The chemical problem at this site is how to cover an exposed tryptophan and neighboring prolines while also satisfying the charged side chains around them. Burying nonpolar surface generally helps an interface, but stripping water from a charge is costly unless the binder supplies a partner for it. The target is a death domain-containing protein from Oncorhynchus, possibly just one domain of it, and the binder is a nanobody. The structures and binding effects described here, however plausible, are computed rather than measured.

Target sequence: MDSSMYLYDVPPVLMEKFCKIIDSGDDSLGWRGLAARIVPSWTEVRRAERLEAIGKSPTRELIWSWAQQNKTVGDLVKVLEDMAHGRLLVMS

Starting nanobody: DVQLQASGGGSVQAGGSLRLSCVASQNIFSGAILGWYRQVPGSQRERVALINEYHTGYAGSVEGRFTISRDNAKNSIYLQMNNLKPEDSAVYYCRARGVEEYWGQGTQVTVSS

The predicted pose of the binder on its target:
Amino acid sequence: MDSSMYLYDVPPVLMEKFCKIIDSGDDSLGWRGLAARIVPSWTEVRRAERLEAIGKSPTRELIWSWAQQNKTVGDLVKVLEDMAHGRLLVMS
Amino acid sequence: DVQLQASGGGSVQAGGSLRLSCVASQNIFSGAILGWYRQVPGSQRERVALINEYHTGYAGSVEGRFTISRDNAKNSIYLQMNNLKPEDSAVYYCRARGVEEYWGQGTQVTVSS
């Protein structure tokens, strides 16, 4: 998968698998960790919380909004690496 | 062997409307990202509008003026283009991206002042 691929071009099957993983993750490795890095305000976090409360995927909504800014797979990988590194530092 | 057929382009004065259609020869829309792109000669093809099972998304330059929709029974997607401007002139391509990627042949839209 090319790191320059726009997020809105990622095959839907792959994106849905990704969303399920993040939606089920711990706070720092889940959608809240993602939101902390890619959304500009608490208003967006509250919207994601409301979606979760009604059984919808917060990650799907966050990624779609971010993808509209022409973000790429490479952009997402950098965010995920930062989330993972933060978790490892806390655990050590 | 799967074909996307785009149609509905034409010439219109600024402020006018056009409706583009894209018909798939087989049912390929389930679980796919569907959309319209446009290209002016010498430039890269740019995203205009996308639709999937959950969302629609638009380029900022067309938001509020263009509406994407789908009709699964007809294997079709549409782009309603209102309040057209000369800068909307381009060849418009439909695209379906699921397991595989398909592009239509394009339909020309020309908007005159």
């Amino acid at each position: 998968m090319d790191s320059s691929m726009y997020l809105y071009d990622v095959p839907p099957v792959l994106m849905e698998k990704f969303c399920k993983i993040i939606d089920s993750g711990d706070d720092s490795l889940g959608w809240r960790g993602l939101a902390a890095r890619i959304v500009p305000s608490w208003t967006e976090v509250r919207r994601a919380e409301r979606l979760e409360a009604i059984g919808k995927s917060p990650t799907r909504e966050l990624i779609w909004s971010w993808a509209q800014q022409n973000k790429t797979v490479g952009d997402l990988v950098k965010v995920l690496e930062d989330m993972a590194h933060g978790r490892l530092l806390v655990m050590s | 062997d799967v074909q996307l057929q785009a149609s509905g382009g034409g010439s219109v004065q600024a402020g006018g409307s056009l409706r583009l259609s894209c018909v798939a020869s087989q049912n390929i829309f389930s679980g796919a990202i569907l959309g319209w792109y446009r290209q002016v000669p010498g430039s890269q093809r740019e995203r205009v509008a996308l639709i999937n099972e959950y969302h629609t998304g638009y380029a900022g330059s067309v938001e509020g003026r263009f509406t994407i929709s789908r009709d699964n029974a007809k294997n079709s997607i549409y782009l309603q283009m209102n309040n057209l401007k000369p800068e909307d002139s381009a060849v418009y391509y439909c695209r379906a991206r699921g397991v595989e990627e398909y592009w239509g042949q394009g339909t020309q839209v020309t908007v005159s002042s």

Numbering runs sequentially along each chain and follows no antibody scheme. In the starting model, binder I33 in CDR1 rests on target P12. In CDR2, L50 lies against target Y8 and W64, Y54 and H55 meet the helix carrying target R60 and E61, and the backbone of T56 hydrogen bonds to W64. Target D9 pairs with framework Y37 and CDR3 R95, framework R47 reaches target Y8 and Q68, and CDR3 R97 sits on target P11. Each variant is made from, and compared with, the current lead, which at first is this design.

N52→F, in CDR2, is strongly favored by the calculation and becomes the current lead. The asparagine only grazes target W64, whereas the phenylalanine packs against P12, R60 and W64. An aromatic ring suits a proline, an indole and the aliphatic part of an arginine, so the gain probably comes from filling an underused nonpolar space. Nearby, binder Y54 shifts from target R60 to K56, and binder H55 stops packing against E61.

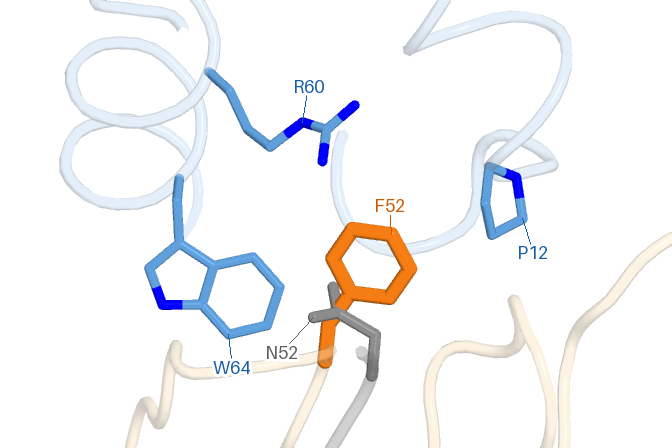
N52→F is shown with the old side chain in gray, the new one in orange, and target P12, R60 and W64 in blue. Only one of the repeated predictions is pictured each time, with dashes for its possible hydrogen bonds; the text counts only contacts that most of the models share.

T56→I, also in CDR2, makes no appreciable difference to the calculation, so threonine stays. The hydrogen bond to target W64 comes from the backbone and survives the swap. Binder H55 trades its hydrogen bond to target E61 for packing against it. The threonine hydroxyl appears dispensable.

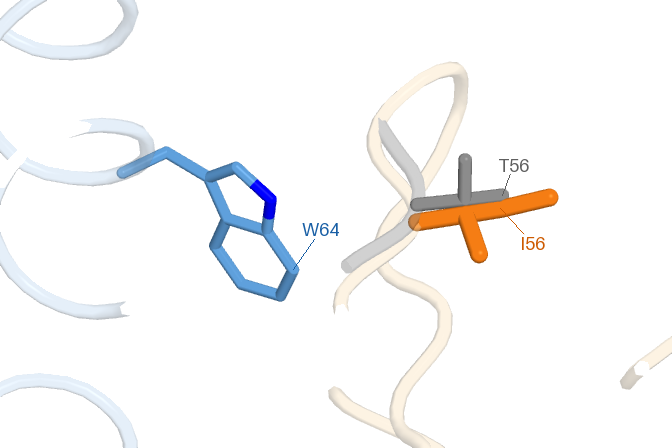
T56→I is shown beside target W64.

T56→S is disfavored and is not kept. The backbone hydrogen bond to target W64 again remains, so the contacts do not explain the drop. Threonine and isoleucine are both β-branched and serine is not, which suggests that branching may help hold this stretch of backbone in shape.

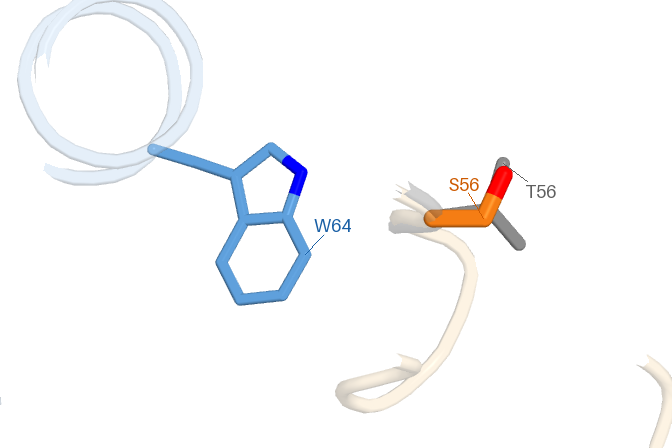
T56→S is shown beside target W64.

With R95→Y, in CDR3, the calculation shows no real preference, and the lead keeps its arginine. The salt bridge to target D9 becomes a hydrogen bond from the tyrosine. Elsewhere, binder R47 loses a hydrogen bond it makes to target N70 in the lead, and binder H55 loses its packing on R60 and its hydrogen bond to E61. A neutral donor can apparently stand in for the positive charge if it reaches the aspartate.

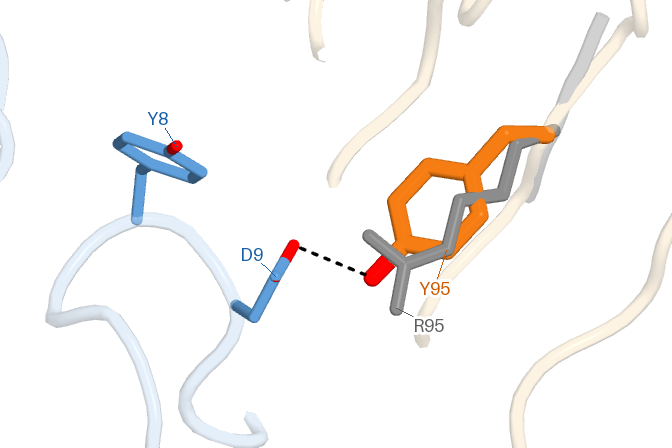
R95→Y is shown with target Y8 and D9.

The CDR2 pair E53→M and T56→D is disfavored by the calculation. Binder E53 forms a salt bridge with target R60, and methionine replaces that with packing alone. D56 keeps the backbone hydrogen bond to target W64, and binder H55 gains packing against E61. The cost could come from the lost charge pair, the lost branching at 56, or both, and this variant cannot separate them.

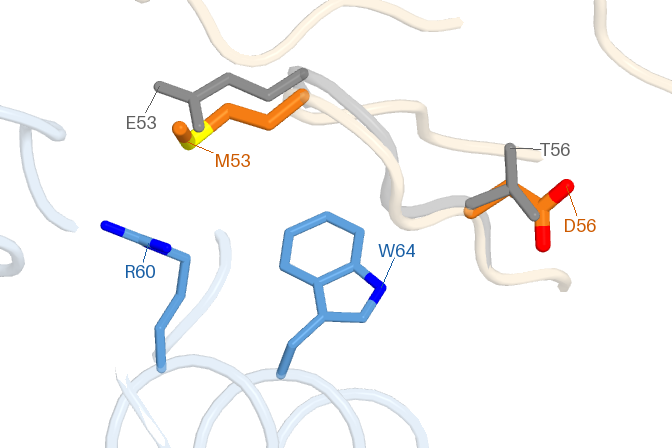
E53→M and T56→D are shown with target R60 and W64.

I33→D, in CDR1, is strongly disfavored. The isoleucine lies against target P12, and with aspartate the nanobody can no longer be placed reliably on the target, so there are no new contacts to interpret. A likely reason is that a carboxylate beside a proline ring would give up water and receive no hydrogen bond or countercharge from the ring in return.

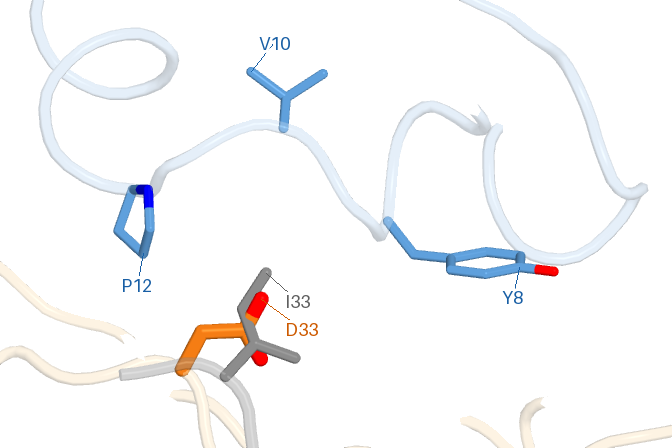
I33→D is shown with target Y8, V10 and P12.

Combining G31→A in CDR1 with F52→V gives a variant that the calculation heavily disfavors. In the lead, G31 just brushes target P12 while F52 spans P12, R60 and W64. The variant has no dependable binding mode. Valine is probably too short to cover what the ring covers, although the alanine may contribute by restricting a backbone that glycine leaves flexible.

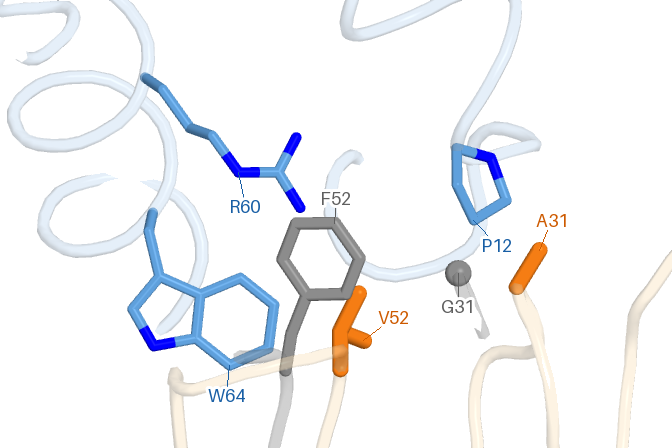
F52→V and G31→A are shown with target P12, R60 and W64.

R95→E is disfavored by a wide margin. The arginine's salt bridge to target D9 is no longer possible, and the modelled complex becomes uncertain. Reversing the charge would put a carboxylate opposite a carboxylate, so repulsion is the natural explanation. Unlike tyrosine, glutamate has no donor to offer the aspartate.

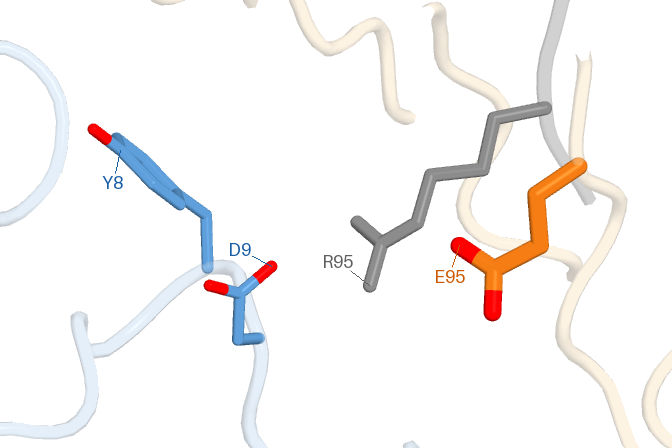
R95→E is shown with target Y8 and D9.

For F52→L, the calculation disfavors the mutation, and phenylalanine stays. Leucine still packs against target W64 but gives up P12 and R60. Because this is a single mutation, it is good evidence that hydrophobicity alone is not enough here. The broad, flat ring seems to be what lets one side chain bridge these parts of the target.

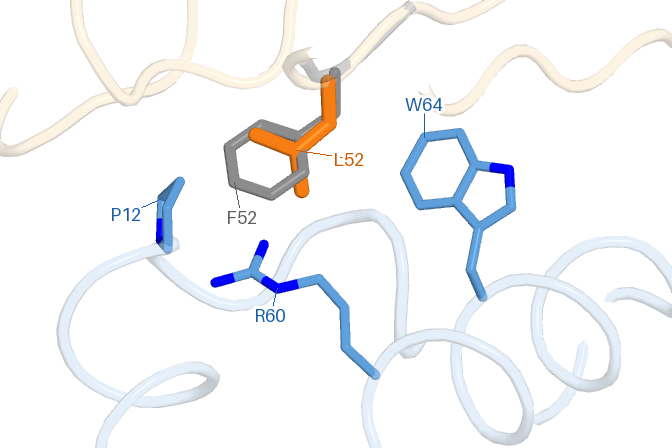
F52→L is shown with target P12, R60 and W64.

R95→H comes out disfavored. The salt bridge to target D9 disappears and histidine finds no lasting contact in its place, though binder H55 picks up packing against E61. Histidine can donate a hydrogen bond, but it is mostly neutral and shorter than arginine or tyrosine, so it probably fails on reach.

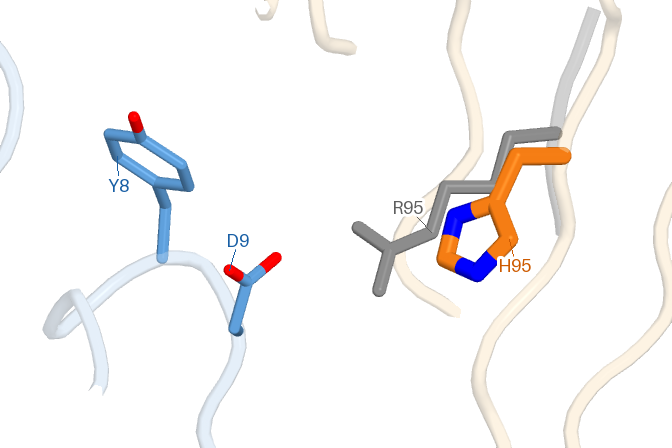
R95→H is shown with target Y8 and D9.

L50→Y, in CDR2, is strongly disfavored by the calculation. Leucine fits against target Y8 and W64, while the tyrosine variant yields no trustworthy arrangement of the two proteins. Another ring beside those aromatics might sound attractive, but the space is plausibly too tight for a longer, rigid side chain with a hydroxyl to satisfy.

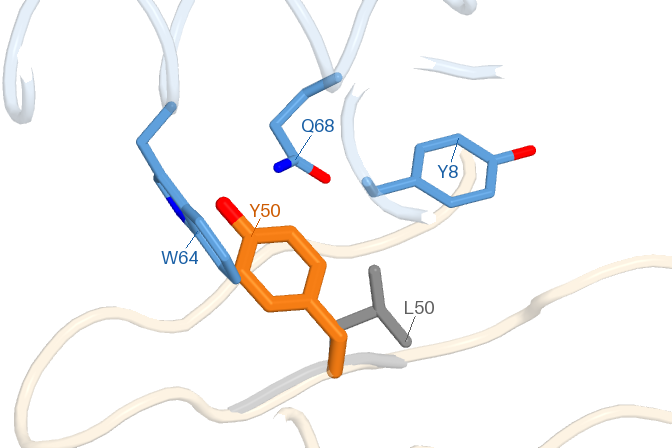
L50→Y is shown laid onto the earlier design's pose, with target Y8, W64 and Q68.

L50→Q together with R95→Q is disfavored. Q50 keeps the leucine's packing against target Y8 and W64 and adds a hydrogen bond to the Y8 backbone, but Q95 makes no persistent contact where arginine paired with D9. Binder R97 now packs against D9 and forms a salt bridge with it, while binder R47 loses its hydrogen bonds to the Q68 backbone and to N70. The loss at 95 resembles the histidine case, though burying an amide at 50 could also carry a cost.

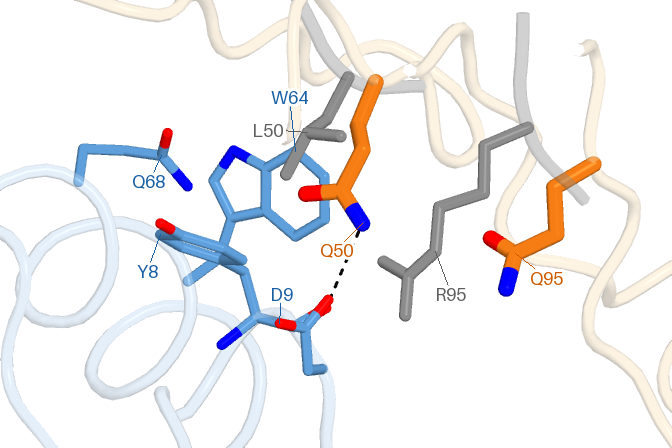
L50→Q and R95→Q are shown with target Y8, D9, W64 and Q68.

G31→L with T56→I comes out about level with the current lead, and neither is carried forward. Leucine extends the glycine's faint contact with target P12 to V13 and E16 without packing firmly on any of them. I56 behaves as it does alone, keeping the backbone bond to target W64 while binder H55 swaps its E61 hydrogen bond for packing. Position 31 seems to have room for a side chain, which points toward valine as the main problem in the earlier G31→A and F52→V pair.

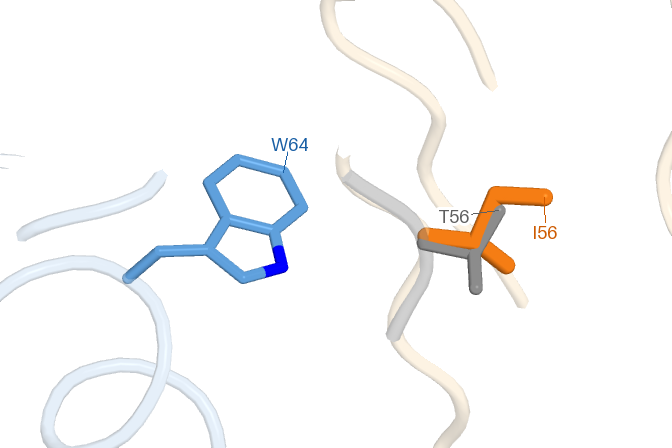
T56→I is shown beside target W64.

V99→Y and E101→Q, both in CDR3, are favored by the calculation, and this variant becomes the current lead. Neither original residue has a stable contact with the target. Y99 lightly touches target P11 and V13, and Q101 still makes no consistent contact, so the interface explains little of the gain. Some extra cover at the rim might help, as might removing a negative charge from the loop that faces D9, but neither mutation can be credited alone.

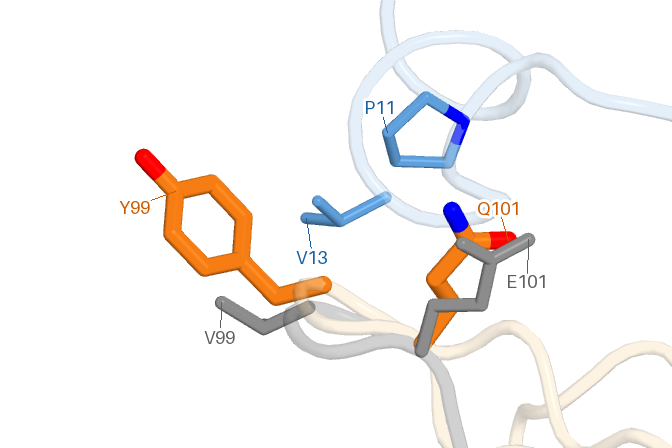
V99→Y and E101→Q are shown with target P11 and V13.

R97→N, in the same loop, is favored and joins the current lead. Just before this mutation, R97 hydrogen bonds to the backbone of target D9 and lies across P11 and P12. Asparagine keeps the hydrogen bond and drops the packing, so added contact cannot be the explanation. Perhaps the shorter residue makes the useful bond without the cost of ordering and partly desolvating a long, charged side chain near binder R95.

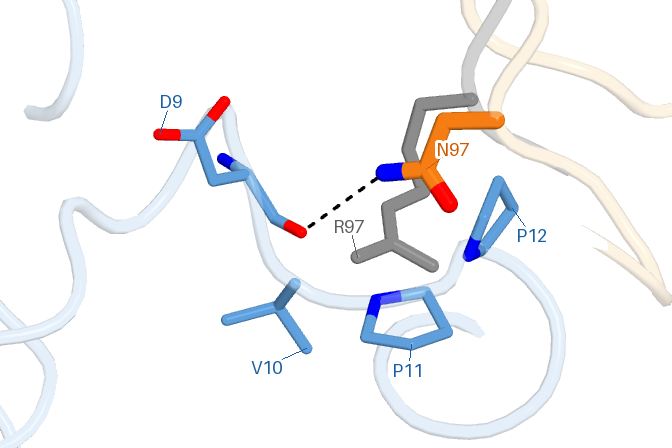
R97→N is shown with target D9, V10, P11 and P12.

F52→N with G57→R, both in CDR2, is strongly disfavored, leaving the lead unchanged. F52 packs against target P12, R60 and W64, and G57 skims W64 and Q68, but the double variant has no convincing docked position. Returning to asparagine undoes a large earlier gain and presumably accounts for some of the fall. The starting design does dock with N52, however, so crowding from the arginine may add to it.

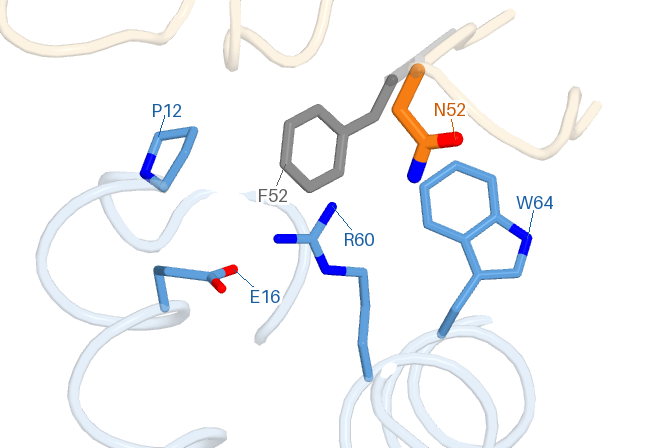
F52→N is shown with target P12, E16, R60 and W64.

The best design overall carries N52→F, R97→N, V99→Y and E101→Q. The calculation favors it strongly over the starting nanobody, and its interface is predicted with confidence.

Final nanobody: DVQLQASGGGSVQAGGSLRLSCVASQNIFSGAILGWYRQVPGSQRERVALIFEYHTGYAGSVEGRFTISRDNAKNSIYLQMNNLKPEDSAVYYCRANGYEQYWGQGTQVTVSS

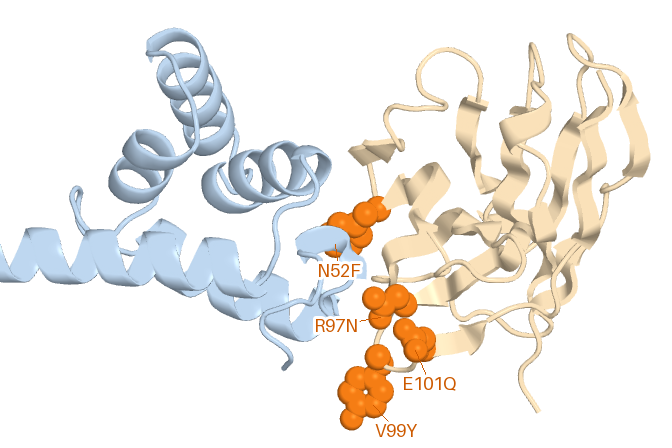
The whole final complex is shown with the target in pale blue, the binder in pale orange, and the side chains that differ from the start as orange spheres.

For this target, the predictions favor a closely fitted nonpolar center over Y8, P12 and W64. Binder position 52 does best with phenylalanine, whose ring reaches P12, R60 and W64 together, supported by the aliphatic I33 and L50. Target D9 calls for a long hydrogen bond donor at binder 95, either arginine or tyrosine, and asparagine is preferred to arginine at 97 for bonding to the D9 backbone. Position 56 binds through its backbone and appears to prefer a β-branched residue, while Y99 and Q101 are supported only as a pair. Around the center, the final model has binder E53 paired with R60, Y54 and H55 bonded to E61, Y37 to D9, and R47 to Q68 and N70, though none of these is tested by a single mutation.

The predictions argue against a negative charge at 33 or 95, a side chain at 95 too short to reach D9, a smaller residue at 52, tyrosine at 50 and serine at 56. Extra bulk at 31 appears tolerated but brings no predicted gain in binding.